Biochemist: Which surface of the target does this antibody Fv cover?

The target, a Micromonospora flavin reductase: MTTHGPVMPIWSCGGCGLPWPCTTRKRELRAEYADAPVSLALYLGGYLVQATEDMPWTPAGVLHRRFLGWARR

The starting Fv: VH: QVQLVQSGAEVKKPGASVKVSCKASGYTFTSNVIHWVRQAPGQGLEWMGYIDPDDGGTSYHQNFKDRVTMTRDTSISTAYMELSRLRSDDTAVYYCARVSVSSRTLRQDEIWGQGTTVTVSS VL: DIVMSQSPSSLSASVGDRVTITCKSSQSSEDSPLSLSPSAWYQQKPGKSPKLLIYWASNRASGVPDRFSGSGSGTDFTLTISSLQPEDFATYYCQQSDDEWTFGQGTKLEIK

Modelled complex:
């Protein structure tokens, strides 16, 4: 059970206060999805959809980079 | 209520190490990370990293990664920051801080320790 | 990697004045657009630890008076104190975060 989940609708990490996904959560997800990059993208994509609803004033490209950009590399 | 109490002032020679403690009370110690921030005399705030007390996991700023070690002892609700190979420009006040973001109230609360002065001089 | 620039570095004001402090962030890397996060503002008095005033650009922290407000978007942020009180003379820091916390260099607010 992870303590590094998003606090919606502000999308801060409840455990560390950094923007979600935080550094710790990214590390956890990289380990969990090490051989499953498509599954990781789907997992993050679900959160990205919610984030665009919660933060409509934030450009979609910025949110896409925040949620998915780190995982492609 | 919620409180972070830090260890006392330290005077060190260059090349030594210092270990600063941060004792938490008034909340569940393992529920939030402890951030460490330092401030050199007359200077601004510099983030060093954090430790997650639940599993001991850390995230360090690149500038400190090779010299800093953050640990904790959950039995006494205490976090530690150790900085090795001290230099005179490590002279600073070192703070610990706890951040919580409540899903119930949607508020971010921060509690900071009182600071620990570390002086590095020959 | 966020780079923060605060303006002004110091200012003098009188009790009752309206004061605005600005902060501009930029990414130091040219190979990626800014990964923007909520901005924050801190107050620090001499010999004291920093105190969070504003988080998520415009939300006041618990116990912070209504005269403090934050605004801005993306890379440009402001802290406004609508009517200065004697206890407001302090140093103010902006902060933004992504994988780490980055602070501005500070603005010292002095009594005139």
């Amino acid at each position: 059970m992870t303590t590094h989940g998003p606090v919606m609708p502000i999308w801060s990490c409840g455990g560390c206060g950094l923007p979600w996904p935080c550094t710790t959560r990214k590390r956890e997800l990289r380990a969990e999805y090490a051989d499953a990059p498509v599954s990781l993208a789907l997992y993050l994509g679900g959160y990205l959809v919610q984030a665009t609803e919660d933060m409509p004033w934030t450009p979609a490209g910025v949110l896409h980079r925040r949620f998915l950009g780190w995982a492609r590399r | 209520q919620v409180q972070l109490v830090q260890s006392g002032a330290e005077v060190k020679k260059p090349g030594a190490s210092v270990k600063v403690s941060c004792k938490a009370s008034g909340y569940t110690f393992t529920s939030n990370v402890i951030h460490w921030v330092r401030q050199a005399p007359g200077q601004g705030l510099e983030w060093m990293g954090y430790i997650d007390p639940d599993d001991g996991g850390t995230s360090y700023h690149q500038n400190f990664k090779d010299r800093v070690t953050m640990t904790r002892d959950t039995s006494i609700s205490t976090a530690y920051m150790e900085l090795s190979r001290l230099r005179s420009d490590d002279t600073a006040v070192y703070y610990c801080a706890r951040v919580s973001v409540s899903s119930r109230t949607l508020r971010q609360d921060e509690i900071w320790g009182q600071g620990t002065t570390v002086t590095v001089s020959s | 990697d966020i780079v923060m620039s605060q303006s002004p570095s110091s200012l003098s004001a009188s009790v009752g004045d309206r004061v605005t402090i600005t902060c501009k962030s930029s990414q130091s890397s040219e190979d990626s657009p800014l990964s923007l996060s909520p901005s924050a503002w801190y107050q620090q008095k001499p010999g004291k630890s920093p105190k969070l005033l504003i988080y998520w650009a415009s939300n006041r922290a618990s116990g912070v008076p209504d005269r403090f407000s934050g605004s801005g978007s993306g890379t440009d942020f402001t802290l406004t104190i609508s009517s200065l009180q004697p206890e407001d003379f302090a140093t103010y820091y902006c902060q933004q975060s992504d994988d780490e916390w980055t602070f501005g260099q500070g603005t010292k607010l002095e009594i005139k």

Structural biologist: Mainly the N-terminal loops and the helix that follows. All structures and outcomes here are computed, and none has been checked by experiment. H: and L: mark the antibody's heavy and light chains, target residues have no prefix, and numbering is sequential along each chain.

Biochemist: What does L:D98I do?

Structural biologist: L:D98, in CDR-L3, only grazes L18 and P19. Predicted affinity is about the same, so the starting design remains the parent. Isoleucine just brushes P19, suggesting little for a hydrophobic group to gain here.

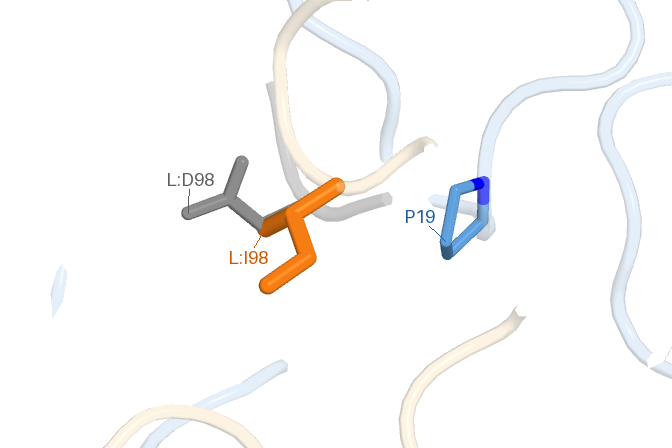
L:D98I beside P19, with the old side chain gray, the new one orange and target residues blue. Each close-up shows one of several predicted models, with close polar atoms joined by dashes; only those that persist from model to model count as bonds in the text.

Biochemist: And H:H35L + L:W56M?

Structural biologist: H:H35 in CDR-H1 hydrogen-bonds to the C16 backbone, and L:W56 in CDR-L2 rests on I10. The pair is expected to reduce affinity. The variant cannot be placed reliably; leucine cannot make that side-chain bond, but either substitution could be responsible.

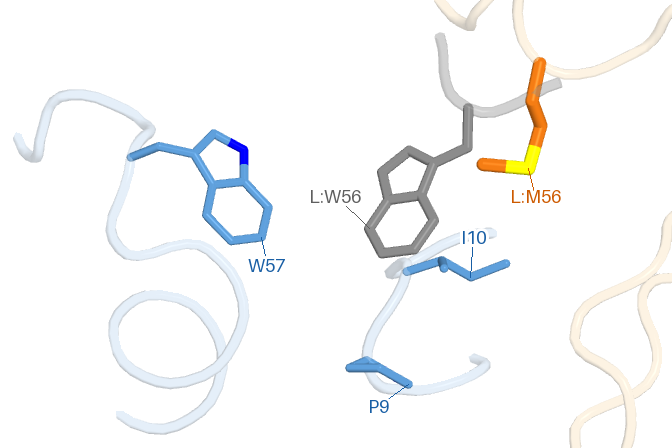
L:W56M with target residues P9, I10 and W57.

Biochemist: What about H:D54T + L:D99Q?

Structural biologist: H:D54 in CDR-H2 skims T3, while L:D99 forms a salt bridge with K26 and a backbone hydrogen bond to T23. Expected affinity hardly moves, and the parent stays. Threonine still skims T3, and glutamine keeps the T23 bond without the salt bridge, which seems dispensable in this setting.

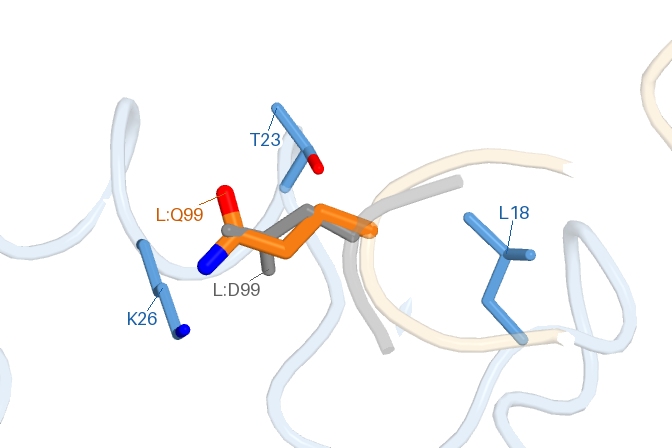
L:D99Q with L18, T23 and K26.

Biochemist: How does H:N32D + H:V101I fare?

Structural biologist: H:N32 hydrogen-bonds to the G14 backbone, and H:V101 in CDR-H3 lies against V7. This variant is expected to reduce affinity sharply. No trustworthy pose emerges, so charge near the backbone and crowding at V7 are only guesses.

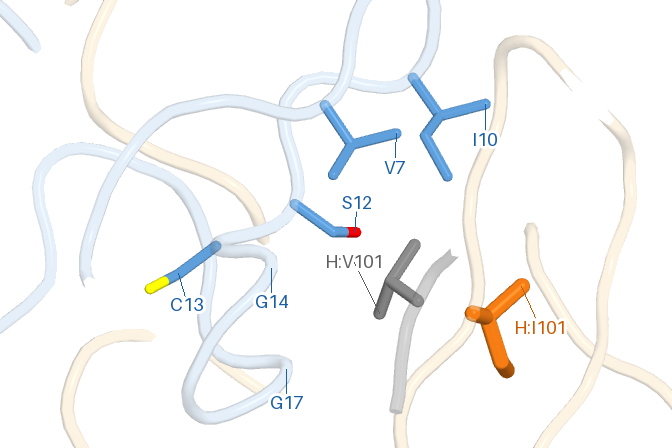
H:V101I overlaid on the parent's pose, with V7, I10, S12, C13, G14 and G17.

Biochemist: And H:V99I alone?

Structural biologist: H:V99 in CDR-H3 lightly touches G15, C16 and G17. Reduced affinity is predicted. The new contacts are uncertain, though there may be little room for a larger side chain.

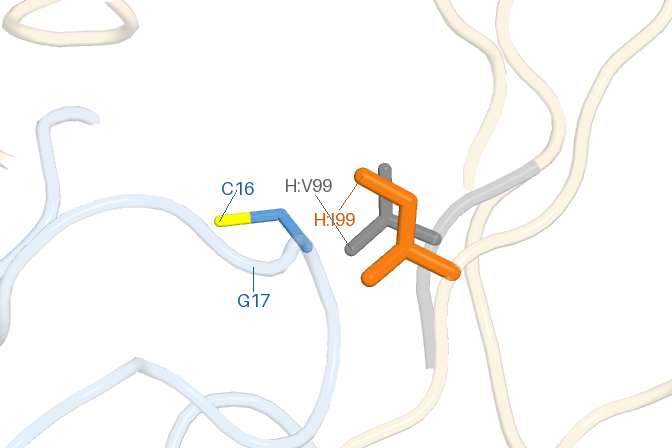
H:V99I beside C16 and G17.

Biochemist: What happens with H:V33A + L:L34Y?

Structural biologist: H:V33 sits against G15 and C16, bonding backbone to backbone with G15; L:L34 in CDR-L1 grazes V62. Together the substitutions are expected to enhance affinity, and this becomes the parent. Alanine keeps the G15 bond and C16 contact, while tyrosine finds no steady partner. H:S59 now meets T23 and H:S103 meets V7, although L:D99 loses its T23 bond. The smaller residue may let the heavy chain settle, but neither substitution is tested alone.

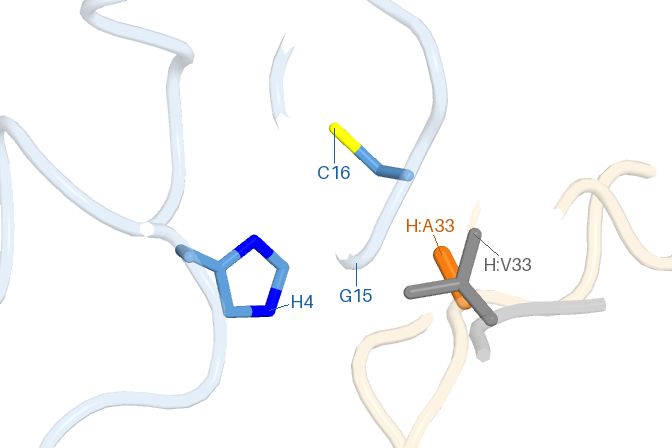
H:V33A with target residues H4, G15 and C16.

Biochemist: What of H:N32T + L:W56K?

Structural biologist: In this parent H:N32 only brushes G14 and G15, and L:W56 covers I10 and S12. The prediction is reduced affinity. Threonine brushes the same glycines; lysine contacts I10 and bonds to its backbone, but leaves S12, and H:S103 leaves V7. Perhaps a hydrogen bond cannot replace the broad indole surface.

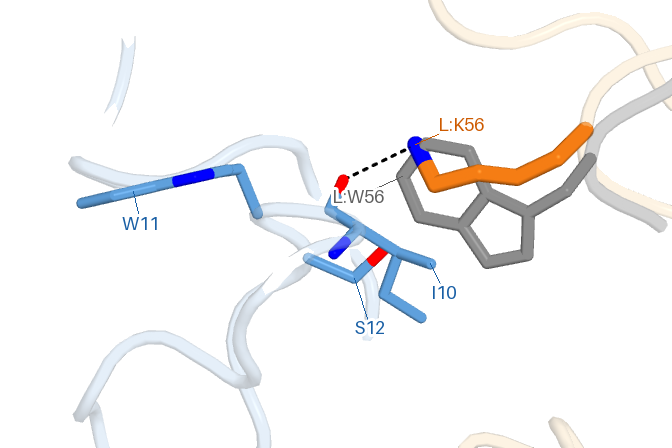
L:W56K with I10, W11 and S12.

Biochemist: And H:V99H + L:W56H?

Structural biologist: H:V99 now leans on C16, with L:W56 on I10 and S12. These histidines are expected to reduce affinity. H:H99 shifts to G17, L:H56 retains only I10, and H:S103 loses V7, though H:Y50 gains C16 and L:P33 bonds to the R66 backbone. That fits a preference for valine and tryptophan, without separating their effects.

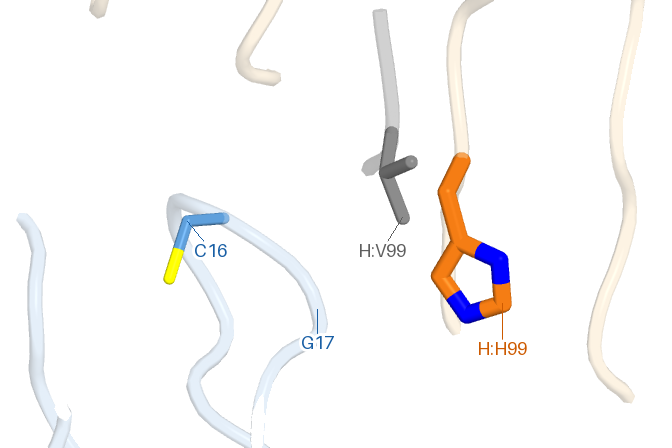
H:V99H beside C16 and G17.

Biochemist: What does L:S97R do?

Structural biologist: L:S97 in CDR-L3 sits at the fringe of L18 and P19. Arginine here is expected to reduce affinity. It merely skims G17, L18 and P19, while H:S59 loses T23 and H:S103 loses V7. Its bulk probably nudges the heavy chain out of position.

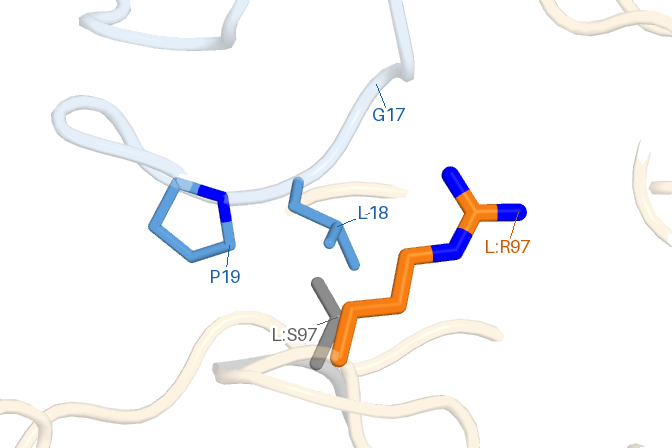
L:S97R with G17, L18 and P19.

Biochemist: How about L:W101Y?

Structural biologist: L:W101, also in CDR-L3, scarcely reaches L18. Tyrosine is expected to enhance affinity and is carried forward. It packs against L18 and hydrogen-bonds to the C16 backbone, so a smaller, hydroxyl-bearing ring seems to fit better. Elsewhere H:Y50 gains C16, H:S59 bonds to T23 and L:S35 to R66, while L:L36 loses target T58.

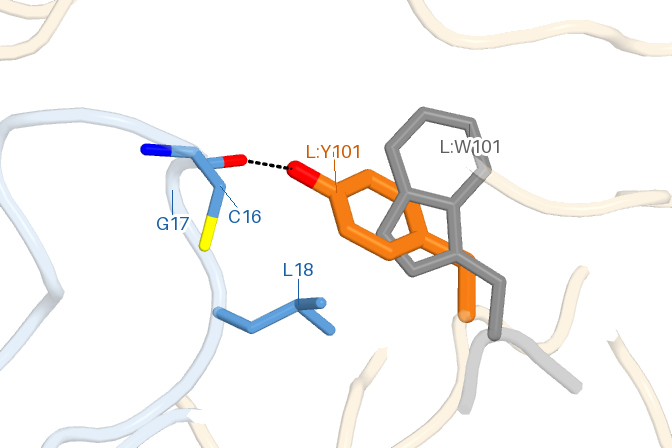
L:W101Y with C16, G17 and L18.

Biochemist: And H:N32Q + H:D54K?

Structural biologist: H:N32 grazes G14 and G15, and H:D54 now has no stable contact. Enhanced affinity is predicted, making this the parent. Glutamine grazes the same glycines, lysine just reaches M1 and T3, and the L:S35 bond to R66 disappears. These contacts don't explain the gain. One possibility is less repulsion, since nearby H:D52 lies close to the acidic E28.

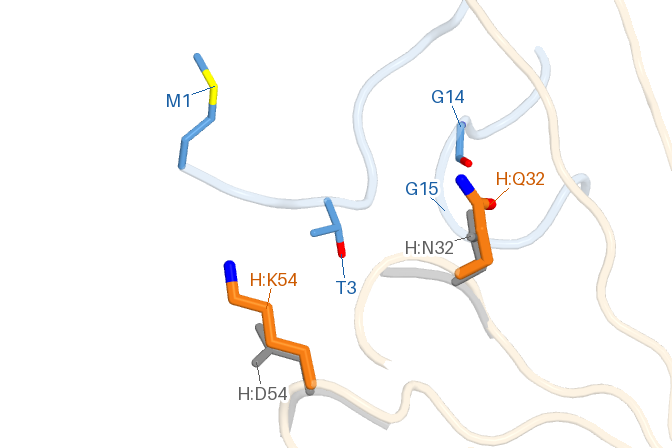
H:N32Q + H:D54K with M1, T3, G14 and G15.

Biochemist: What comes of H:Y50F + H:G57D?

Structural biologist: In CDR-H2, H:Y50 lies against C16 and L18 and hydrogen-bonds to T24, including its backbone; H:G57 brushes R27. A large reduction in affinity is expected. Phenylalanine keeps the packing and adds target H4, but cannot bond to T24, and aspartate forms a salt bridge with R27. H:D52 loses its packing on H4, and H:S59 its packing on T23. The missing hydroxyl is a likely cause, though replacing a flexible glycine could also matter.

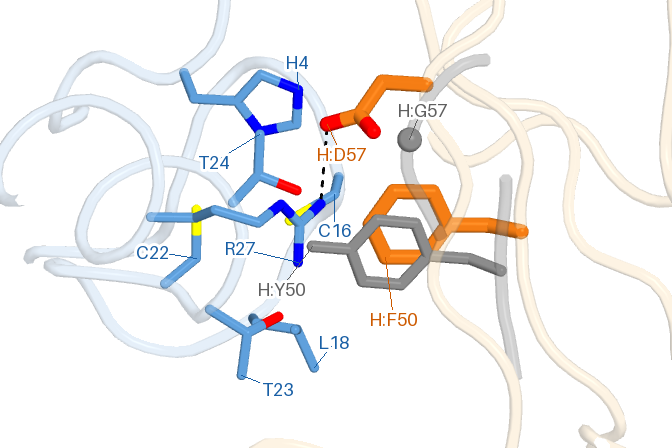
H:Y50F + H:G57D with target residues H4, C16, L18, T24 and R27.

Biochemist: And H:S59N + H:V101T?

Structural biologist: H:S59 rests on T23, and H:V101 on V7. The variant is expected to reduce affinity. Asparagine only skims L18 and T23; threonine still meets V7, but H:S103 no longer does. A poorer fit at T23 or added polarity beside V7 could account for it.

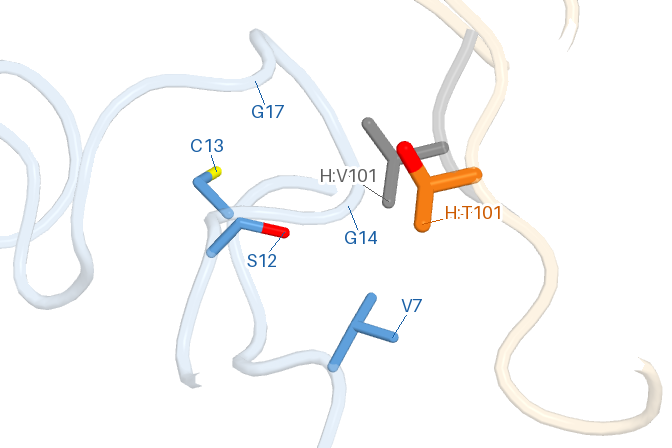
H:V101T with V7, S12, C13, G14 and G17.

Biochemist: What about L:D98I + L:D99T?

Structural biologist: L:D98 grazes L18 and P19, while L:D99 pairs with K26. Predicted affinity is reduced. Isoleucine brushes P19, threonine brushes L18, and the salt bridge is gone. Losing it was tolerated earlier, but glutamine kept a backbone bond to T23, so lacking both links may be the problem.

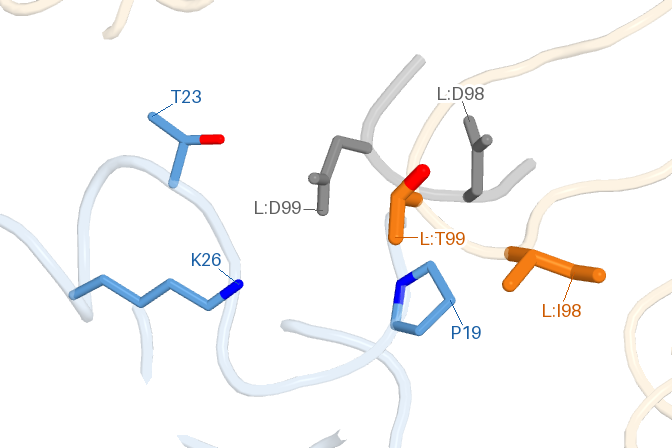
L:D98I + L:D99T with P19, T23 and K26.

Biochemist: How does H:S103R + L:Y101W fare?

Structural biologist: H:S103 contacts V7, and L:Y101 contacts L18. This pair is expected to reduce affinity greatly. Arginine keeps V7 and bonds to the G5 and P6 backbones, and H:V99 and L:P33 gain contacts, yet tryptophan again scarcely reaches L18. Undoing the favorable tyrosine probably contributes, though arginine may carry its own cost.

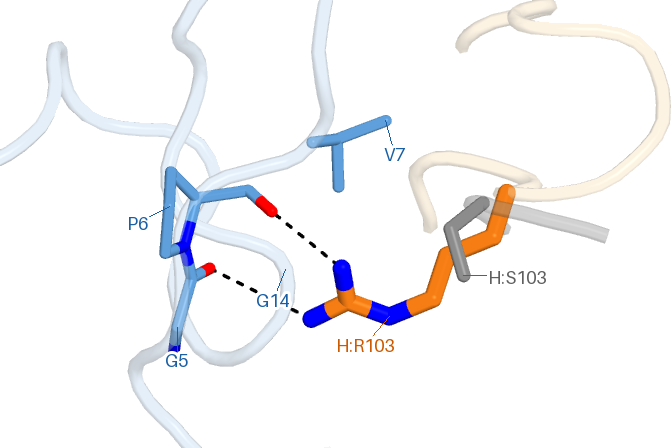
H:S103R with G5, P6, V7 and G14.

Biochemist: Which design comes out best overall?

Structural biologist: The one carrying H:N32Q + H:V33A + H:D54K + L:L34Y + L:W101Y. Its interface is confidently modelled, and the substitutions are expected to enhance affinity greatly over the start.

Its sequence: VH: QVQLVQSGAEVKKPGASVKVSCKASGYTFTSQAIHWVRQAPGQGLEWMGYIDPKDGGTSYHQNFKDRVTMTRDTSISTAYMELSRLRSDDTAVYYCARVSVSSRTLRQDEIWGQGTTVTVSS VL: DIVMSQSPSSLSASVGDRVTITCKSSQSSEDSPYSLSPSAWYQQKPGKSPKLLIYWASNRASGVPDRFSGSGSGTDFTLTISSLQPEDFATYYCQQSDDEYTFGQGTKLEIK

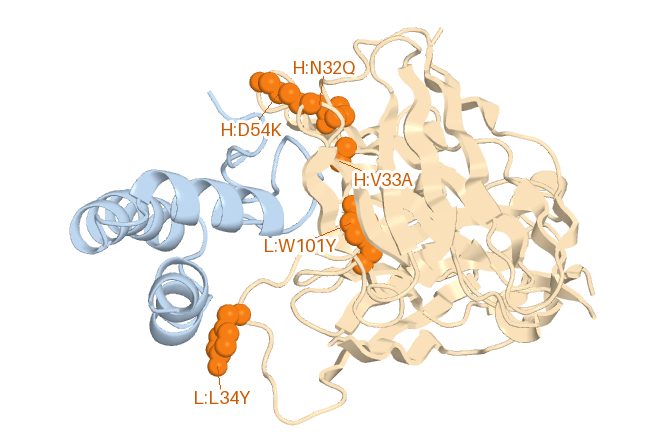
The final complex, with the target pale blue, the binder pale orange and side chains that differ from the start as orange spheres.

Biochemist: So what does this target want from a binder?

Structural biologist: The predictions favor hydrogen bonds to its exposed loop backbone, surrounded by snug packing. Small H:A33 and polar H:H35 hold G15 and C16. Tyrosines suit L18: H:Y50 also bonds to T24, and L:W101Y is the only gain traced to a single substitution, although its C16 bond does not persist in the final model. Hydrophobic H:V101, H:L106 and L:W56 cover V7, P9 and I10, while compact H:S59, H:S103 and L:S97 fit against T23, V7 and P19. H:D52 bonds to target H4, the H:T58 backbone to R27, and acidic L:D99 pairs with K26.

They disfavor extra bulk at H:V99 and L:S97 and, on the evidence of paired substitutions, replacing H:H35, H:Y50, H:V101 or L:W56. A new salt bridge or hydrogen bond is no assurance of better predicted affinity when existing contacts are lost along the way.